User: The target is the DUF4468 domain-containing protein from Aquimarina algiphila.

Target sequence: MKNYLFILAAFFCILMNAQQTPASSPVEFNQTTNKILLNQFVRTALKNTVSEESINGNKYYEEDYRVANIFVDDVVIGEYPVRYNGFHDEIEVMEGNKVSALLPKKNVKVVFDEYIYKTLNDDVDARKKSYFIDFQNGKNVSLILKARKKIKRAAQPHSGLGGSIPANFYEDYKYYIKDKSGDLTKIKLKKKEVLAVLKDKKTEIEKFASSKKLSFKKKEDLIKIIDYYNTL

Starting minibinder: MSRRERNIKQLKRQVEALKKRLDNPDEAIKFFDRALDRYVKDGFSENQLDYLESLYYALKRNPEEFKKDVLKQVIEQMEELIAQLEAE

This is the structural model for those sequences.
């Protein structure tokens, strides 16, 4: 009977001063508590327009929703189906038939088994935060991806009779290696650039990559190489 | 007039100003940019400011040919914020 009251005490002690009604059932109360917490940090997601449906490609890092654990300022928000919108730089959170946009304005973590979305100071404008993907789940040295999407327009006809102009979503992906201090070094997925950052263990990681037939040019292989680096 | 009532009135004026600029989204963006500075002085909460700023950037980031459609949605979401404030 009292288990959800302890959960409530962790989240609502400061907010409530005169609760007169009995708490709802544990299932309904937990759903209501999670909705209240989430609603503090979201807005309704923007819907695709008719014009946007003519654009090739898509806005997302991974188009399908997947369940993840959401944390904001180290407060547990809950488990939700999410996907990352790289065009708007927003995590889309599904609640039944409604989609909300979780904004990168706070210290946000969205945790999957394979990787974590986290907010960091933006690489272009440090006064803003943006979503980045950490493939080592916060381990000492990490491969980091800023997975933005942009729209690229075809050249416009000069005749004025050209009609609609095709457009594409394209990947504007930037990779970084985060060191133990949290400092980001921008890289391309190339052996020379990766080894320049990881030069203290260059020989060891070259041998590992060669023996396992791993390419520095493939994100998935580089994740394994950096996992090995962190064991050294 | 309470702060909440003043903020609701201010948002309603903003919505009407944006509606008048539906055919000129670049002017709507300039107007919205200036309004963001005033919202800070008018005592909107941090979450409300984050909400409003996110709408501004969603509008600004879109290519010109899509800005009008996005502006319509921005107006709808500002009306949603007003409705939430009125219900509280």
């Amino acid at each position: 009977m009292k288990n959800y009251l302890f959960i409530l005490a962790a989240f609502f002690c400061i907010l409530m001063n005169a609760q007169q009604t009995p708490a709802s059932s544990p299932v309904e109360f937990n759903q209501t508590t999670n909705k209240i917490l989430l609603n503090q940090f979201v807005r309704t997601a923007l819907k695709n327009t008719v014009s946007e449906e003519s654009i090739n490609g898509n806005k997302y890092y991974e188009e399908d929703y997947r369940v993840a654990n959401i944390f904001v300022d180290d407060v547990v928000i809950g488990e939700y189906p999410v996907r990352y919108n790289g065009f708007h730089d927003e995590i889309e959170v599904m609640e039944g038939n409604k989609v909300s946009a979780l904004l990168p304005k706070k210290n946000v973590k969205v945790v999957f088994d394979e990787y974590i979305y986290k907010t960091l100071n933006d690489d272009v404008d440090a006064r803003k935060k943006s979503y980045f993907i950490d493939f080592q789940n916060g381990k000492n040295v990490s491969l980091i991806l800023k997975a933005r999407k942009k729209i690229k327009r075809a050249a416009q006809p000069h005749s004025g009779l050209g009609g609609s102009i095709p457009a594409n979503f394209y990947e504007d992906y930037k990779y970084y290696i985060k060191d133990k201090s949290g400092d980001l070094t921008k890289i391309k997925l190339k052996k020379k650039e990766v080894l320049a950052v990881l030069k203290d263990k260059k020989t060891e990681i070259e041998k590992f990559a060669s023996s396992k037939k791993l390419s520095f040019k493939k994100k998935e292989d580089l994740i394994k190489i950096i996992d090995y680096y962190n064991t050294l | 007039m309470s702060r909440r009532e003043r903020n609701i009135k201010q948002l309603k004026r903003q919505v009407e100003a944006l509606k008048k600029r539906l055919d000129n989204p670049d002017e709507a963006i300039k107007f919205f940019d200036r309004a963001l500075d005033r919202y800070v002085k008018d005592g909107f909460s941090e979450n409300q400011l984050d909400y409003l700023e996110s709408l501004y950037y969603a509008l600004k980031r879109n290519p010109e040919e899509f800005k009008k459609d996005v502006l319509k949605q921005v107006i709808e979401q500002m009306e949603e914020l007003i409705a939430q404030l009125e219900a509280e």

All structures and binding effects here are model predictions, and experiments might show something different.

What do S54K and A58Y do to the binder?

Model: They are expected to hurt badly, leaving no reliable pose. In the binder's third helix, S54 hydrogen-bonds to target R43 and rests against L103, while A58 grazes R43, L46 and H88. Lysine may be repelled by R43, or tyrosine may be too bulky. The start remains the working design.

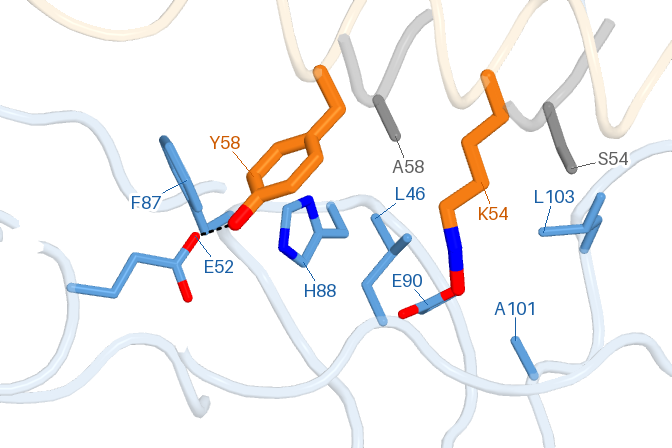
S54K and A58Y near target L46, H88 and L103, with old side chains gray, new ones orange and target residues blue. Throughout, dashed lines are the polar contacts of just the one model drawn; a bond that most other predictions lack is treated as absent in the text.

User: What about D69F with E80D?

Model: This mutant ranks far worse and has no dependable placement. In the fourth helix, D69 lies against target T49 and E80 hydrogen-bonds to T44. A large ring may not suit the first site, and the shorter aspartate may fall short at the second.

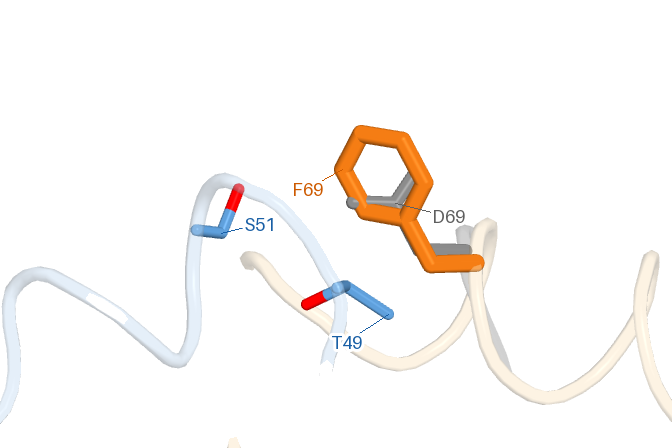
D69F overlaid on the earlier pose, beside target T49 and S51.

User: And R61W with Q73A?

Model: The pair is expected to hurt greatly, and the pose becomes uncertain. Binder R61 hydrogen-bonds to the backbone of target H88, though it sits near the like-charged R148. Binder Q73 lies across target L46 and K47 and bonds to the K47 backbone. Alanine cannot make that bond, but tryptophan could also be responsible.

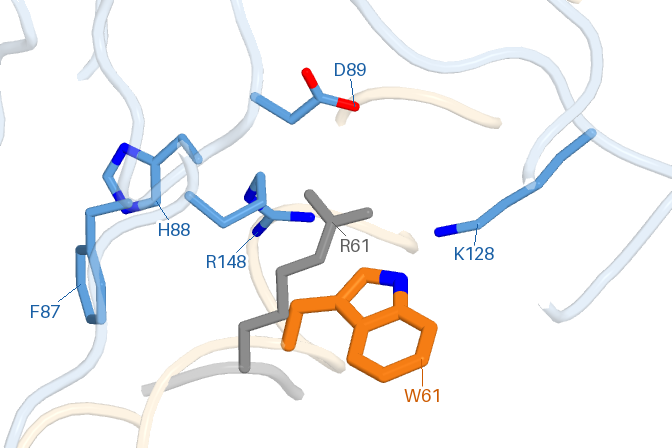
R61W near target F87, H88, K128 and R148.

User: How do D33E and A58P fare?

Model: They rank better and enter the working design. Binder P58 sits against target L46 and H88, which alanine only brushed, so its compact ring plausibly fills spare room. E33, in the second helix, just reaches target R127 and may contribute too. Elsewhere, binder N62 gains a hydrogen bond to target H88, while the bonds to target Q40 and from binder E80 to T44 drop out.

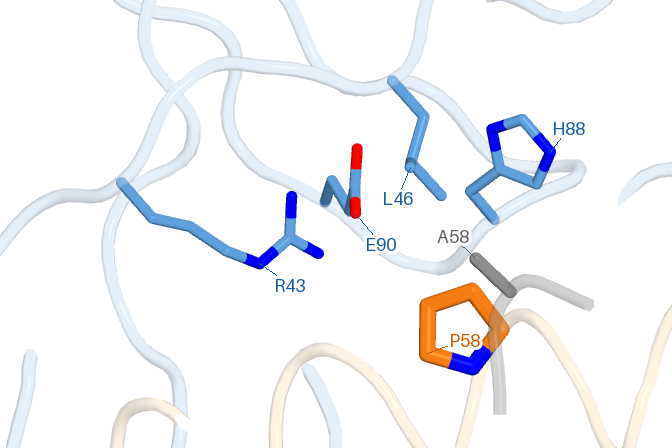
A58P among target R43, L46, H88 and E90.

User: What happens with E33K, Y57E and D69N?

Model: The mutant ranks much worse, with no trustworthy pose. Binder position 33 turns positive near target R127, Y57 loses the ring that lay against target K128, and D69 loses its charge beside target T49. Any of these could matter.

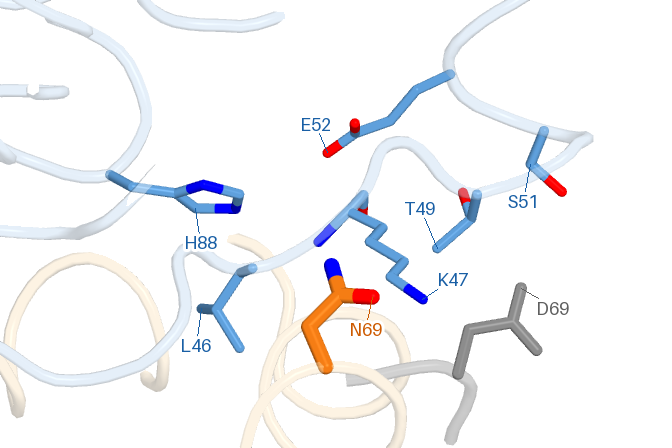
D69N overlaid on the earlier pose, near target K47, T49 and S51.

User: What about E53Y and Q73S?

Model: A large loss is expected, and the binder has no clear placement. Tyrosine cannot keep E53's salt bridge to target K105. Serine is probably too short to reproduce Q73's hydrogen bond to the target's K47 backbone.

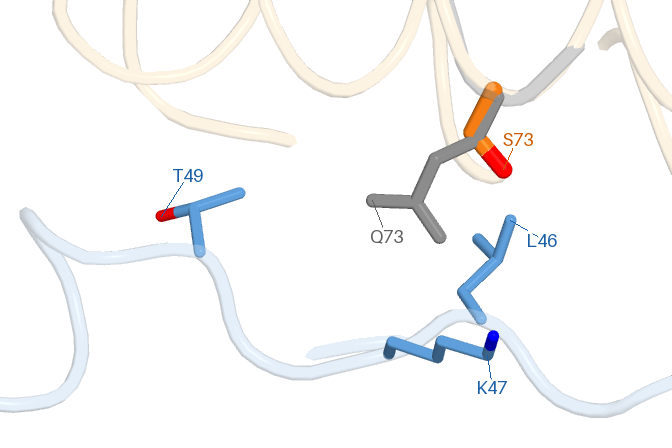
Q73S overlaid on the earlier pose, beside target L46, K47 and T49.

User: And E65F, F66R and D69Q, all in the fourth helix?

Model: Together they rank far worse. Binder F65 touches target S51 and R153 but gives up the salt bridge to R153. R66 forms a salt bridge with target E52, and Q69 hydrogen-bonds to T49 and S51. These new bonds may not repay the cost of putting arginine against the target's hydrophobic I55 and I151.

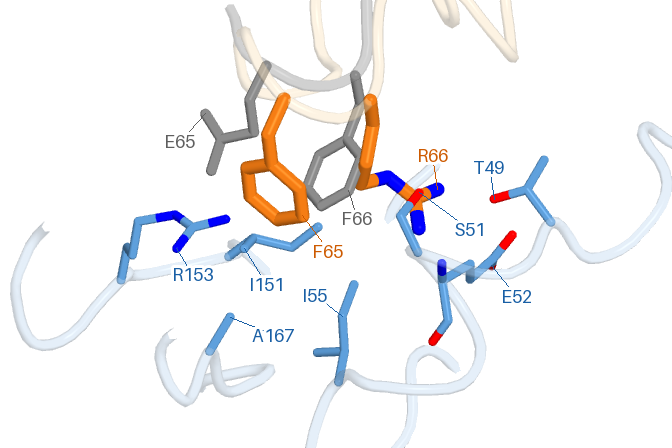
F66R and E65F near target E52, I55, I151 and R153.

User: How about E53D with L55Y?

Model: This is expected to hurt, and the pose shifts. Binder D53 keeps the salt bridge to target K105, but Y55 loses leucine's contact with R43. Binder Y51 and S54 also let go of R43, suggesting that the larger ring may unsettle this cluster.

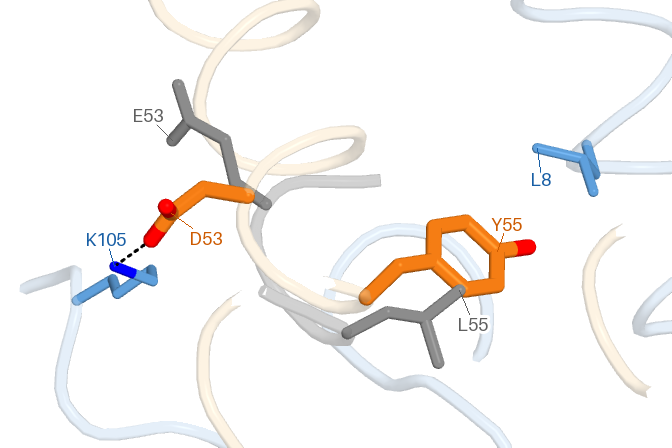
E53D and L55Y with target L8 and K105, the old binder overlaid on the new pose.

User: What do N62S and F66M do?

Model: They are expected to help, and both join the working design. Binder M66 keeps phenylalanine's contacts with target E52, I55 and I151, trading S51 for F87. A flexible hydrophobic chain may fit this patch better. In the binder's loop, S62 gives up asparagine's F87 contact and H88 hydrogen bond, so those appear dispensable here.

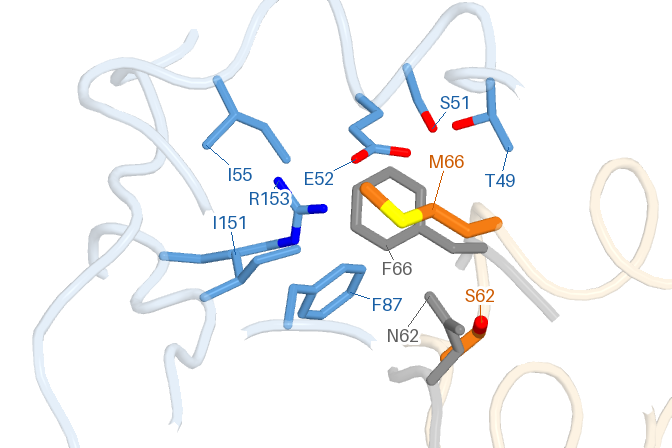
F66M and N62S near target E52, I55, F87 and I151.

User: And E33Y with E65L?

Model: The ranking is essentially unchanged, so the working design stays. Binder Y33 only skims target R127. L65 exchanges the salt bridge to target R153 for contact with S51 and A154, plus a backbone hydrogen bond to S51. The gains may simply offset the loss.

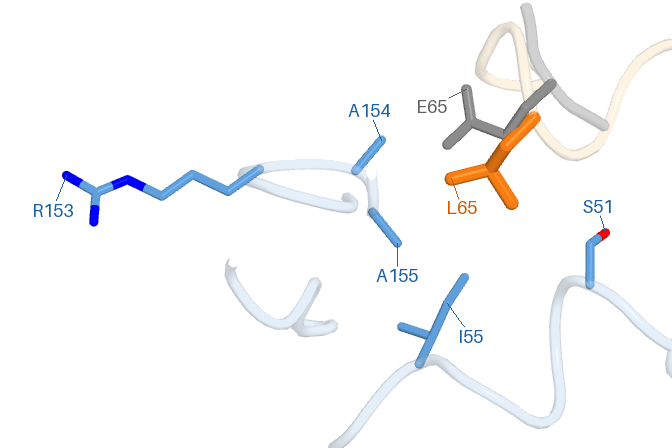
E65L beside target S51, R153 and A154.

User: What about D50L, L55H and D69Q?

Model: They rank far worse, without a reliable pose. Binder D50 sits against target L103 and K105, where leucine removes a complementary charge. Histidine is more polar than the L55 resting on target R43, and glutamine removes another negative charge beside T49. Their effects cannot be separated.

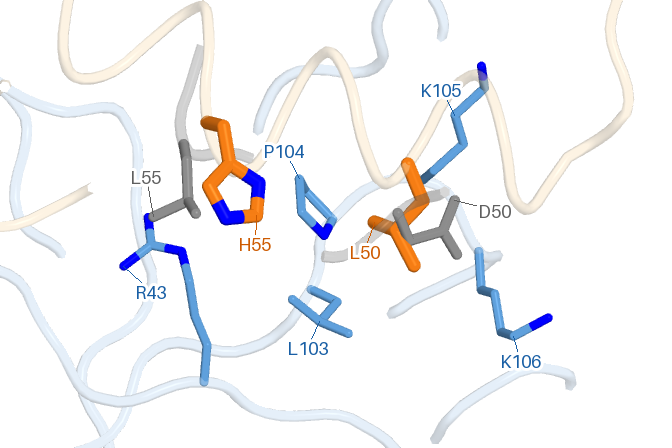
D50L and L55H overlaid on the earlier pose, near target R43, L103 and K105.

User: How do Q10A, F31L and V70L fare?

Model: This mutant ranks better and becomes the working design. Binder V70 hardly reached target L46 and T49, whereas the longer leucine settles against T49 and H88. That is the most visible explanation, although positions 10 and 31, which make no steady target contact, could act through the binder's fold.

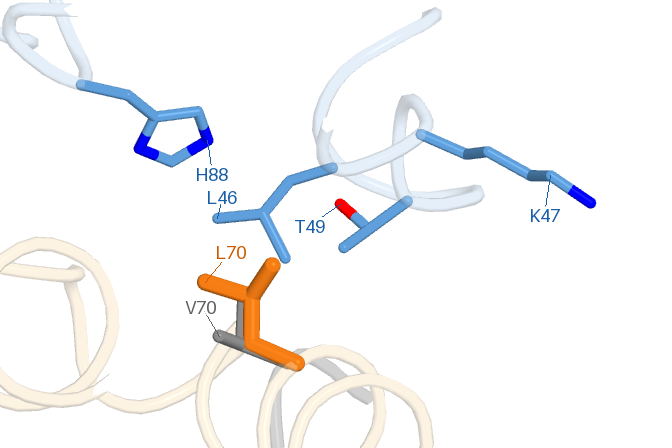
V70L among target L46, K47, T49 and H88.

User: What happens with P63Y and Q73L?

Model: They are expected to hurt severely, leaving the pose unresolved. Tyrosine may crowd the spot where the binder's loop residue P63 meets target F87 and I151. Leucine is close to glutamine in size, but its side chain cannot hydrogen-bond to the target's K47 backbone.

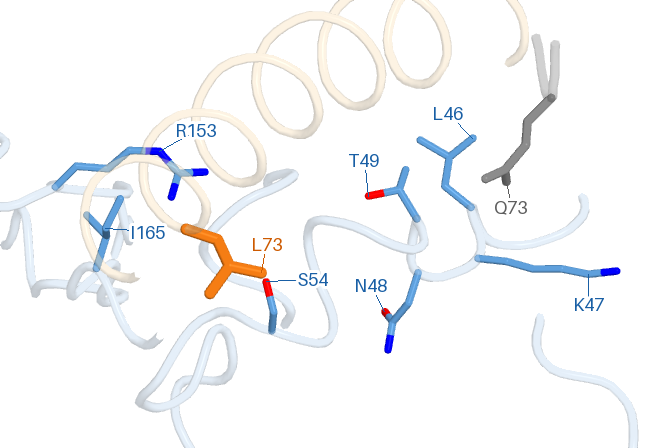
Q73L overlaid on the earlier pose, near target L46, K47 and T49.

User: And R3K, E53S and K60S?

Model: These are expected to help and are carried into the working design. None of the new residues touches the target steadily. Binder position 53 loses its salt bridge to target K105, but binder D50 forms one instead and N47 adds a hydrogen bond to the same lysine. That exchange may matter, though the contacts do not clearly explain the gain.

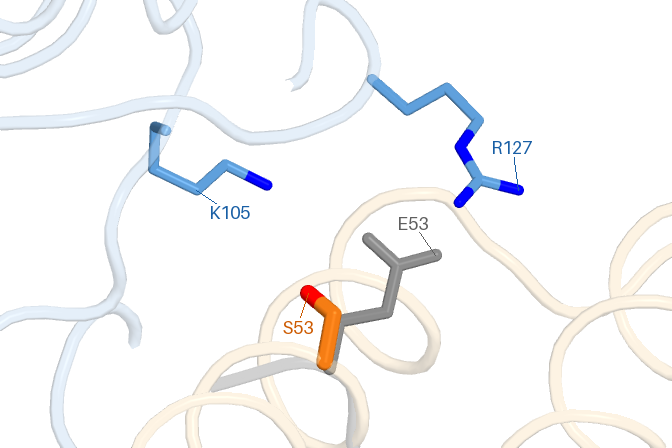
E53S near target K105 and R127.

User: What about E46Y, P58K and M66Q?

Model: The mutant ranks much worse and has no convincing placement. Binder E46 only grazes target K105 and K106, so the other mutations seem likelier causes. Lysine puts a long, charged chain where P58 fits against target L46 and H88, and glutamine brings a polar amide to F87 and I151.

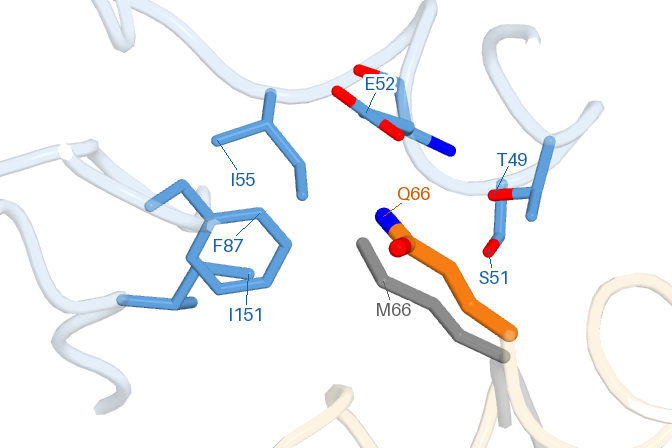
M66Q overlaid on the earlier pose, among target E52, I55, F87 and I151.

User: How do Y51D, S54G and L55V fare?

Model: They are expected to hurt greatly, and no dependable pose emerges. All three binder positions touch target R43. The mutations remove Y51's ring, which also covers target L103, delete S54's hydrogen-bonding hydroxyl and shorten L55. Glycine may weaken the helix as well.

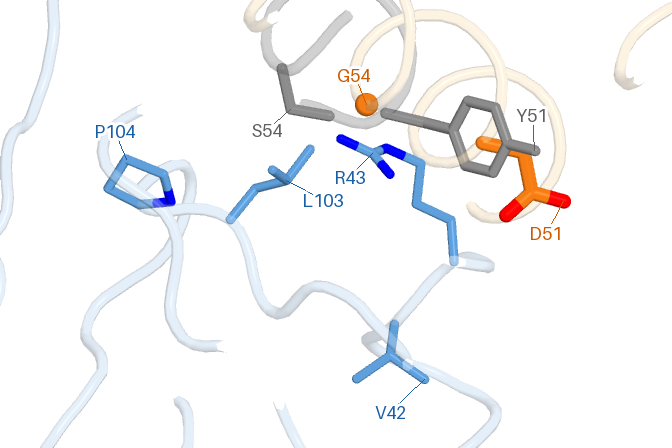
S54G and Y51D near target R43, L103 and P104.

User: Which design is best overall, and what does this target want?

Model: The best carries R3K, Q10A, F31L, D33E, E53S, A58P, K60S, N62S, F66M and V70L. It ranks far better than the start, with a confidently predicted interface.

Final sequence: MSKRERNIKALKRQVEALKKRLDNPDEAIKLFERALDRYVKDGFSENQLDYLSSLYYPLSRSPEEMKKDLLKQVIEQMEELIAQLEAE

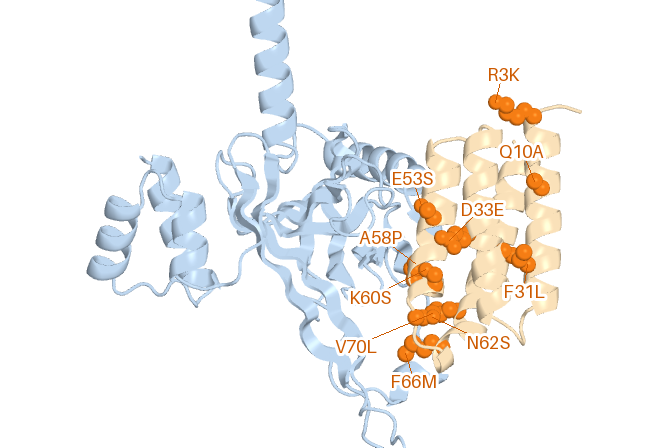
The final complex, with the target pale blue, the binder pale orange and side chains that differ from the start as orange spheres.

Every mutant combines mutations, so preferences at single positions are inferences. The predictions favor moderately sized hydrophobic side chains on the binder: P58 against target L46 and H88, P63 and M66 against F87 and I151, and L70 against T49. They also favor keeping binder Y51, S54 and L55 around target R43, with serine supplying hydrogen bonds and its neighbours providing nonpolar cover.

Polar contacts complete the modelled interface. Binder Q73 and Q77 bond to the target backbone at K47 and T44, N47 and D50 engage K105, and Y57 bonds to D125 while resting on K128. Salt bridges from binder positions 53 and 65 appear replaceable.

The predictions disfavor mutants with tyrosine or lysine at binder position 58, or a charged or polar residue at 66. Every mutant replacing S54, L55, D69 or Q73 also ranks worse, so those residues are best kept, along with the close hydrophobic fit around them.